User: The target is the DUF3194 domain-containing protein from Thermogladius: MGSSARSKPKSLGLRLEDISENDIEEIAFKVEEAVRKYIEERTGRRGEVEVVVKISRDGESLNILIDVGLRGGLPGRIPDLDSLLGDSIRVGRMEFEKLIIGFSREAS

The starting antibody Fv, numbered sequentially along each chain, is: VH: QVQLQQSRAELARPGASVKMSCKASGYTFTDYDIQWVKQRPGQALEWIGYIDPDDGISKNNQKFKDKATLTADKSSSTAYMQLSSLTSDDSAVYYCARGLTPFAYWGQGTTLTVSS VL: DIVLTQSPAILSVTPGDSVSLSCRASQSIDNNLHWYQQRSHESPRLLITYASKLFSGIPSRFSGNGSGTDFTLNINSVETEDFGMYFCQQSDYFHSTFGGGTKLEIK

Here is the predicted structure of the unmutated complex.
């Protein structure tokens, strides 16, 4: 059994009417890619990283859940794996904030 | 609405320690990092480090590894920075700010004067 | 660490002039570059995020552009309240650096 980490993000005040469900799906995919890339670059190319990104609406904000796990097969030389997983969540949160800021209210 | 209220100005002697605070309001404290920044008079901003109030994990700029200790108290929605082994080089304004990469909300700053 | 070099160090202008402030990164940072204003005796104020996105409540006379290593903050028709220091900032997930600043002063 590997380790996992989960985030509890809030948006920077994004108004939800400016962002579509297709946009949310695309953001989730890009966040997943960023998290996966971060872990793979630091653990080697084993392909055993599980990344789940779920974004949901909550009033005027978005909630994001980033759940990262490692399964089997990794090299036994990954020091402080829990810290690496926590760092990957921070990477995902930063990518999320970068992507959603493009939908911030500018005019209405 | 988002507000970061920092503690009052500090006077200290060389070799002492001080602990300054940053009280957050207007948002859920555990949802965002608190960043700390140093600015000496007439100089650029210098990033000290951050703390995630949710799990208490912090990371410092290597320059401040042995200088600054970052903590947070969830129950009071307050972040703290302790500076140790003070020298005159530590005389500066210290800001707290909220954010991961752009620091969107800043405290008013706490001035530290270290005098011999 | 990534070094941000701002130029010029001091820019003297008359209200109504349009100006551009430069920030150069020592290596590519994509669009992960933010701009702040700091008036005398005040905290920094976020102006531009991710190179070109105007932050909420910031006047439209401010704009930013650039990508990679070369970034510009533009102020169209400088107003008297715009005088002060301007800083650029970058972050690489876990570390942040600031430029040395440009002082915008009245001519």
């Amino acid at each position: 059994m590997g380790s996992s980490a989960r985030s509890k993000p809030k948006s920077l005040g994004l108004r939800l009417e400016d962002i579509s469900e297709n946009d949310i799906e695309e953001i989730a995919f890009k966040v997943e890619e960023a998290v996966r890339k971060y872990i793979e670059e630091r653990t080697g190319r084993r392909g055993e990283v599980e990344v789940v990104v779920k974004i949901s609406r909550d009033g005027e904000s978005l909630n994001i859940l980033i759940d990262v796990g490692l399964r089997g097969g990794l090299p036994g030389r990954i020091p402080d794996l829990d810290s690496l997983l926590g760092d990957s969540i921070r990477v995902g949160r930063m990518e999320f904030e970068k992507l959603i800021i493009g939908f911030s209210r500018e005019a209405s | 609405q988002v507000q970061l209220q920092q503690s009052r100005a500090e006077l200290a002697r060389p070799g002492a320690s001080v602990k300054m605070s940053c009280k957050a309001s207007g948002y859920t404290f555990t949802d965002y990092d608190i960043q700390w920044v140093k600015q000496r008079p007439g100089q650029a901003l210098e990033w000290i480090g951050y703390i995630d109030p949710d799990d208490g994990i912090s990371k410092n700029n290597q320059k401040f590894k042995d200088k600054a200790t970052l903590t947070a108290d969830k129950s009071s929605s307050t972040a703290y920075m302790q500076l140790s082994s003070l020298t005159s080089d530590d005389s500066a304004v210290y800001y707290c700010a909220r954010g991961l990469t752009p620091f969107a909300y800043w405290g008013q700053g706490t001035t530290l004067t270290v005098s011999s | 660490d990534i070094v941000l070099t701002q130029s010029p160090a001091i820019l003297s202008v008359t209200p109504g002039d349009s100006v551009s402030l430069s920030c150069r990164a020592s290596q590519s940072i994509d669009n992960n570059l933010h701009w702040y204003q700091q008036r005398s005796h005040e905290s920094p104020r976020l102006l531009i995020t991710y190179a070109s996105k105007l932050f909420s409540g910031i006047p439209s006379r401010f704009s930013g552009n650039g990508s990679g290593t070369d970034f510009t903050l533009n102020i169209n028709s400088v107003e008297t309240e715009d005088f002060g220091m301007y800083f650029c900032q970058q972050s690489d997930y876990f570390h942040s650096t600031f430029g040395g600043g440009t002082k915008l002063e009245i001519k």

Advisor: All structures and binding changes here are computational predictions, unconfirmed by measurement.

User: What do heavy-chain Q35T and Y50K do?

Advisor: They are predicted to weaken binding greatly, so the starting design remains the reference. Heavy-chain Tyr50 rests against target Arg90, which heavy-chain Gln35 only grazes. A lysine there might repel the arginine, but the variant cannot be placed reliably, and neither mutation is isolated.

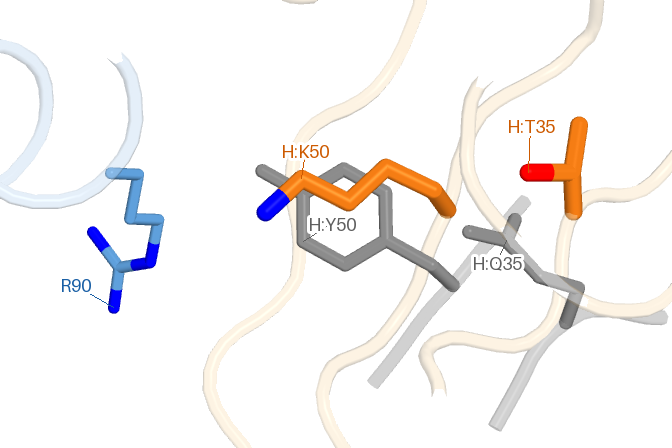
Heavy-chain Y50K and Q35T beside target Arg90, with old side chains gray, new ones orange and target residues blue. Here and below, any dashes link polar atoms that lie close in one sampled model; the text counts only contacts that most of the models share.

User: What about heavy-chain D54S with T101R?

Advisor: This variant is predicted to bind more tightly and becomes the reference. Heavy-chain Ser54 gives up the aspartate's salt bridge to target Lys8. Where threonine only brushed target Met94, heavy-chain Arg101 packs against it and pairs with target Glu95, although it lies near the like-charged Lys98. Light-chain Tyr93 also gains contact with Glu95. These gains plausibly outweigh the costs.

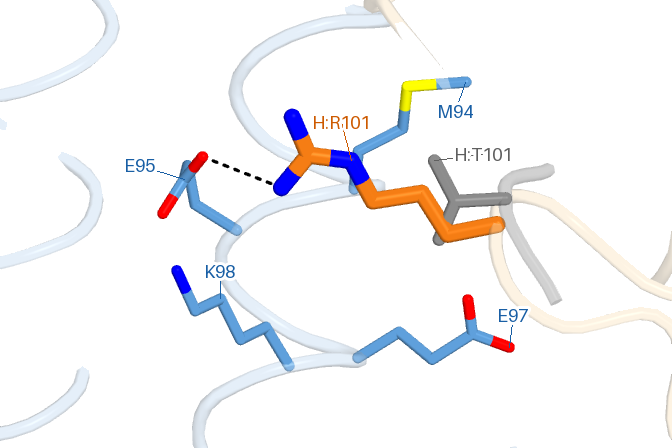
Heavy-chain T101R with target Met94, Glu95, Glu97 and Lys98.

User: And heavy-chain L100F with light-chain L54M?

Advisor: The pair scores far below the reference. Heavy-chain Leu100 nestles among target Arg93, Met94 and Glu97, while light-chain Leu54 has no stable contact. Phenylalanine may be too bulky, though there is no dependable model to show it.

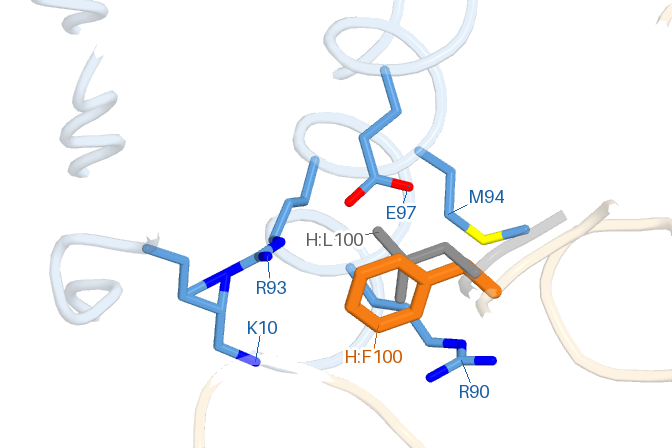
Heavy-chain L100F with target Arg93, Met94 and Glu97.

User: How do heavy-chain D31E and Y50Q fare?

Advisor: The predicted effect is strongly negative. In the reference, heavy-chain Asp31 skims target Lys10, Ser11 and Arg93, and heavy-chain Tyr50 both packs against and hydrogen-bonds to target Arg90. Losing that ring is a plausible cause, but the new contacts are uncertain.

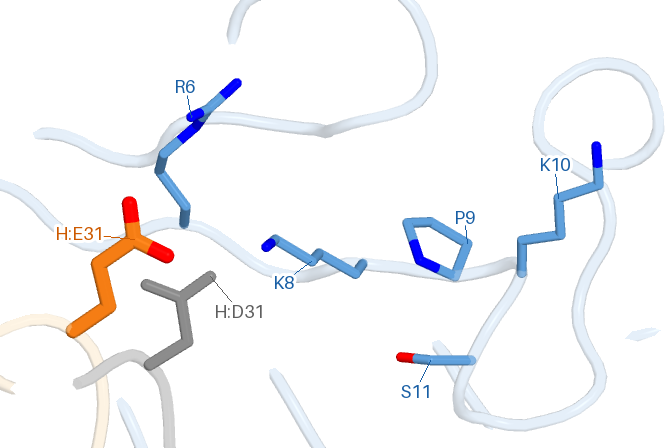
Heavy-chain D31E with target Lys8, Lys10 and Ser11.

User: What if heavy-chain D31E comes with light-chain F94T?

Advisor: That is predicted to be very harmful, leaving no clear binding geometry. Light-chain Phe94 lies against target Tyr38, Asp87, Arg90 and Val91, a patch threonine is probably too small to cover. D31E appears in both this variant and the previous one, so it may share the blame.

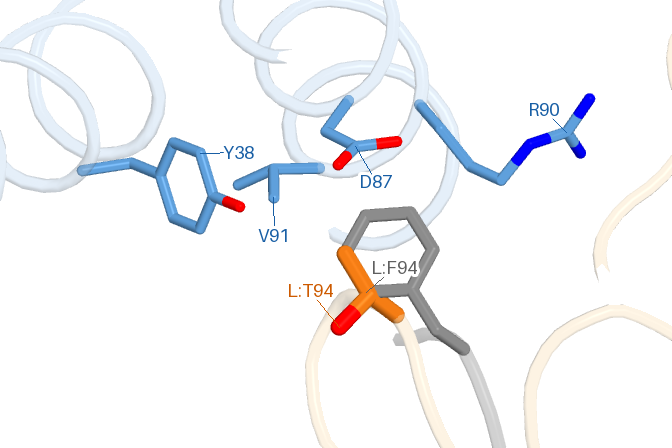
Light-chain F94T with target Tyr38, Asp87, Arg90 and Val91.

User: And heavy-chain L100F with light-chain Y50S?

Advisor: This variant is predicted to bind far more weakly, and its placement is unresolved. It alters the leucine beside target Met94 again and removes the light-chain ring that covers target Lys98 and Ile101. Either change could spoil the packing.

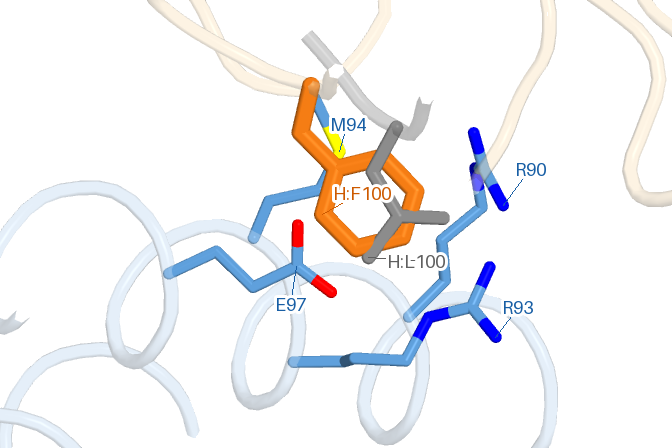
Heavy-chain L100F with target Arg90, Arg93, Met94 and Glu97.

User: What do heavy-chain Y32H and P102Y do?

Advisor: They are predicted to strengthen binding, and both are carried forward. Heavy-chain Tyr102 reaches target Ile101, whereas the proline had no lasting contact. Heavy-chain His32 loses the tyrosine's hydrogen bonds to the backbone of target Leu12 and Gly13, keeping only a light touch. Elsewhere, heavy-chain Arg101 no longer sits close to target Lys98, and light-chain Phe94 loses target Val91. The new hydrophobic contact may drive the gain, but the mutations are not separated.

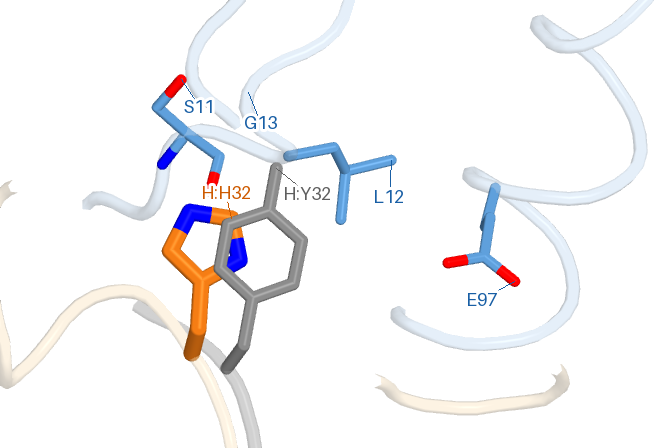
Heavy-chain Y32H with target Ser11, Leu12 and Gly13.

User: How about heavy-chain D31N with light-chain Y93R?

Advisor: It scores far below the new reference, with no trustworthy structure. Heavy-chain Asp31 now contacts target Lys10 and Ser11. Light-chain Tyr93 lies across target Val91, Met94 and Glu95, hydrogen-bonding to Glu95 and, through its own backbone, to Arg90. Arginine may be a poor substitute on this partly hydrophobic surface.

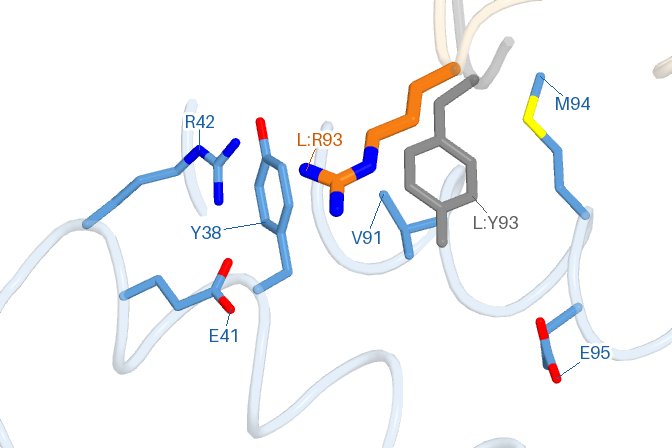
Light-chain Y93R with target Val91, Met94 and Glu95.

User: And heavy-chain D33Q with light-chain Y93V?

Advisor: These are predicted to weaken binding sharply. Glutamine removes the charge with which heavy-chain Asp33 bridges to target Arg90 and Arg93, and valine has much less reach than tyrosine. Both losses could matter, though the variant's contacts cannot be assigned.

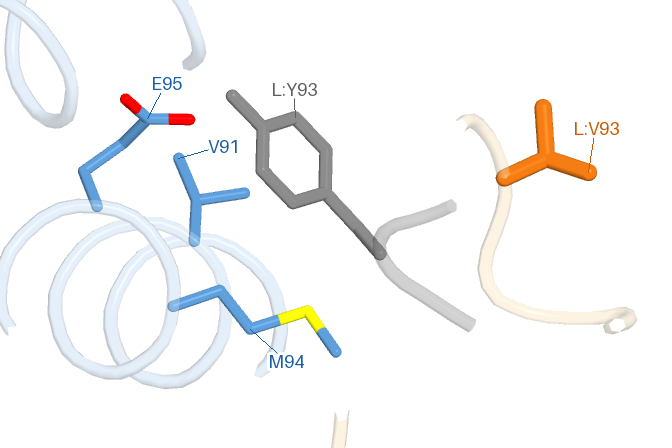
Light-chain Y93V, laid onto the reference's pose, with target Val91, Met94 and Glu95.

User: What about heavy-chain Y102L with light-chain N31G?

Advisor: The predicted effect is strongly negative. Heavy-chain Leu102 keeps the contact with target Ile101 and adds Glu97, but light-chain Gly31 loses the asparagine's hydrogen bond to target Lys98. Heavy-chain Ser54 also loses its bond to target Lys10. These losses may outweigh both the added packing and the separation of heavy-chain Lys74 from target Lys8.

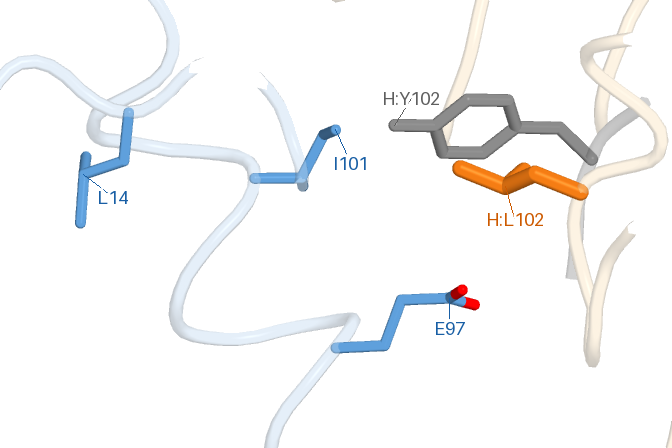
Heavy-chain Y102L with target Leu14, Glu97 and Ile101.

User: What does light-chain Y93F do alone?

Advisor: It is predicted to be very harmful. Phenylalanine lacks only the hydroxyl, which suggests that the tyrosine's hydrogen bond to target Glu95 matters for a ring of this size. The modelled complex is too uncertain to confirm that.

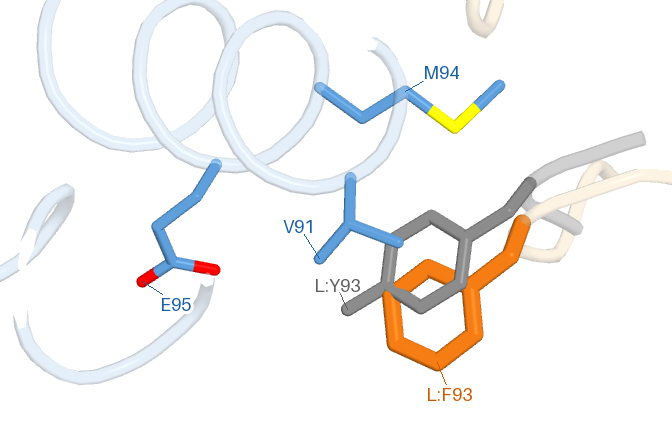
Light-chain Y93F with target Val91, Met94 and Glu95.

User: And heavy-chain S54T with light-chain Y93M?

Advisor: The variant is predicted to bind much more weakly, without a settled position. Methionine offers neither the ring nor the hydroxyl that meet target Glu95, and threonine's extra methyl could disturb the serine's hydrogen bond to target Lys10.

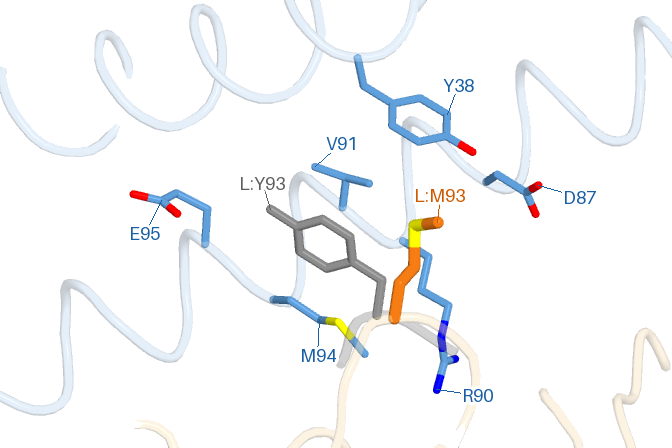
Light-chain Y93M with target Arg90, Val91, Met94 and Glu95.

User: How does heavy-chain Y50F fare?

Advisor: It is predicted to be harmless, scoring about level with the reference, which stays. Phenylalanine leans on target Arg90 just as tyrosine does. Together with the poor lysine and glutamine variants, this suggests that the ring matters more than the hydroxyl here.

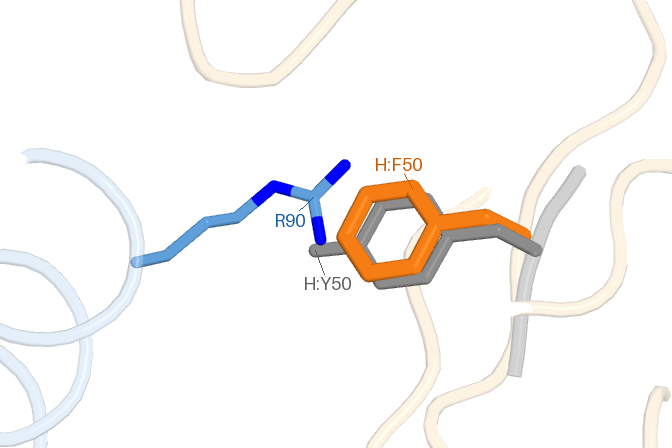
Heavy-chain Y50F with target Arg90.

User: What about heavy-chain R101S?

Advisor: It is predicted to be helpful, and this variant becomes the reference. The arginine's packing against target Met94 and salt bridge to Glu95 give way to a serine hydrogen bond with target Glu97, while light-chain Lys53 loses contact with target Ile101. The contacts alone do not explain the gain, though a short side chain may cost less to hold in place.

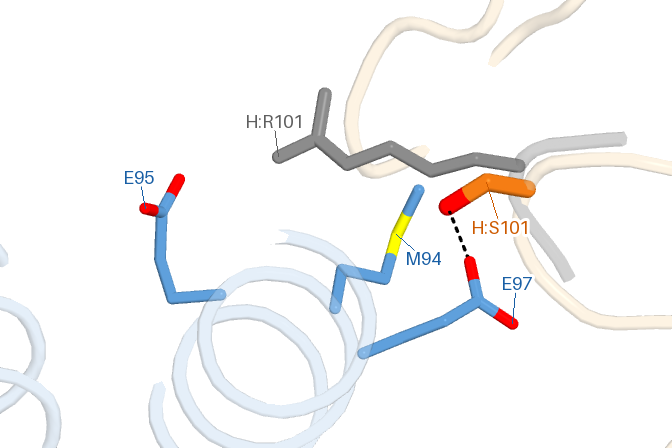
Heavy-chain R101S with target Met94, Glu95 and Glu97.

User: And heavy-chain D33F with light-chain L54H?

Advisor: The pair scores far below the reference. Heavy-chain Phe33 still touches target Arg90 but cannot form the aspartate's salt bridge. Light-chain His54 gains a backbone hydrogen bond to target Ala107, where leucine made no steady contact. Contacts with target Glu97 and Ile101 shift from the heavy chain toward the light chain, and target Lys98 trades light-chain Asn31 for Asp30. The lost charge pairing at Arg90 is a likely cost.

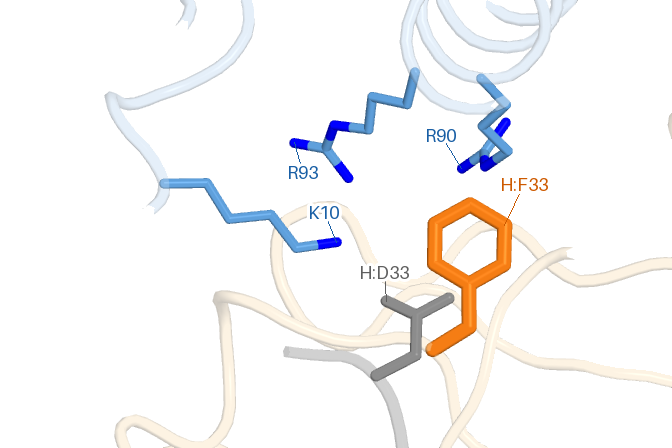
Heavy-chain D33F with target Lys10, Arg90 and Arg93.

User: What does light-chain Y50D do?

Advisor: It is predicted to weaken binding greatly. The tyrosine hydrogen-bonds to target Glu97 and covers Lys98 and Ile101, whereas aspartate hardly reaches Ile101. Light-chain Lys53 regains contact with that isoleucine, apparently without compensating. As with the serine variant, a small side chain probably leaves too much surface uncovered.

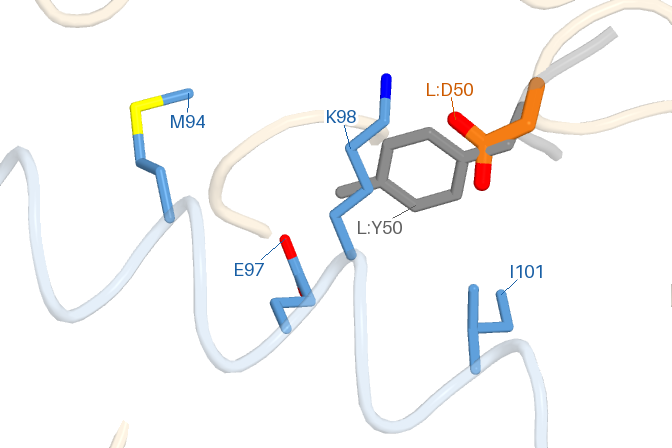
Light-chain Y50D with target Glu97, Lys98 and Ile101.

User: How about light-chain L54I with Y93W?

Advisor: The predicted effect is about neutral, so the reference stays. Light-chain position 54 has no stable contact either way. Light-chain Trp93 keeps target Val91, Met94 and the backbone bond to Arg90, exchanging Glu95 for Tyr38, while light-chain Asn32 loses its bond to target Lys98. The larger ring may make up for the missing hydroxyl in a way phenylalanine cannot.

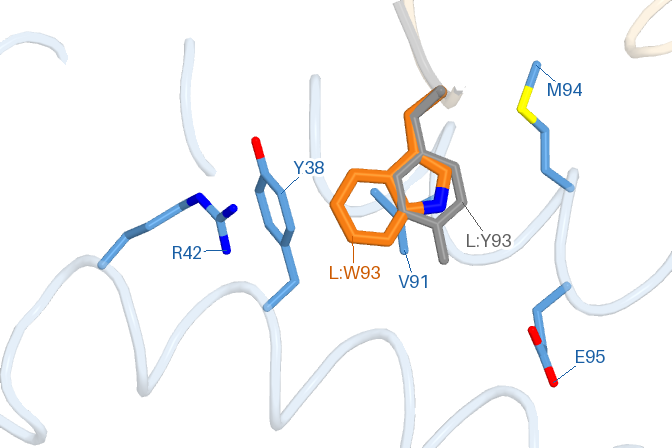
Light-chain Y93W with target Tyr38, Val91, Met94 and Glu95.

User: Which design is best overall?

Advisor: The design with heavy-chain Y32H, D54S, T101S and P102Y scores far above the start, with moderate confidence in its predicted interface. Its sequence is: VH: QVQLQQSRAELARPGASVKMSCKASGYTFTDHDIQWVKQRPGQALEWIGYIDPSDGISKNNQKFKDKATLTADKSSSTAYMQLSSLTSDDSAVYYCARGLSYFAYWGQGTTLTVSS VL: DIVLTQSPAILSVTPGDSVSLSCRASQSIDNNLHWYQQRSHESPRLLITYASKLFSGIPSRFSGNGSGTDFTLNINSVETEDFGMYFCQQSDYFHSTFGGGTKLEIK

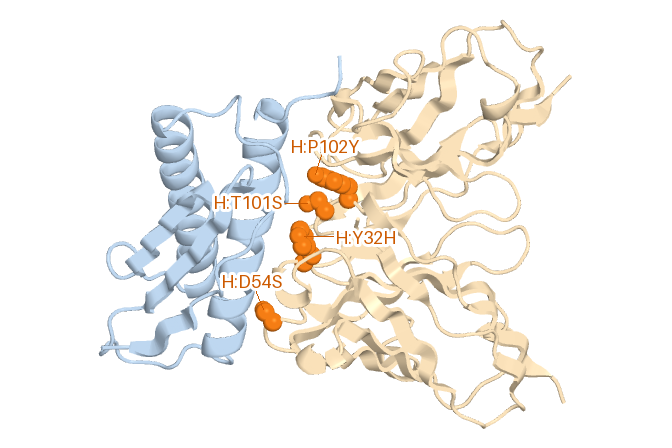
The whole final complex, with the target pale blue, the binder pale orange and side chains that differ from the start as orange spheres.

User: What does this target want from a binder?

Advisor: The predictions favor aromatic cover along the target's helical face from Asp87 to Ile101. That means tyrosine or phenylalanine at heavy-chain 50, tyrosine at light-chain 50, and tyrosine or tryptophan at light-chain 93. Light-chain Phe94 and heavy-chain Leu100 and Tyr102 also look worth keeping, although their evidence comes from paired mutations.

Around this packing, the predictions favor matched polar partners: heavy-chain Asp33 for target Arg90, a small serine at heavy-chain 101 for target Glu97, and light-chain Asn31 for target Lys98. In the final model, heavy-chain Asp52 also pairs with target Lys10 and Arg93, and heavy-chain Lys59 with target Asp87, though no variant tests them. The changes to avoid are shrinking the interface rings, putting phenylalanine at light-chain 93 and, less certainly, enlarging heavy-chain Leu100 or removing the charge of heavy-chain Asp33.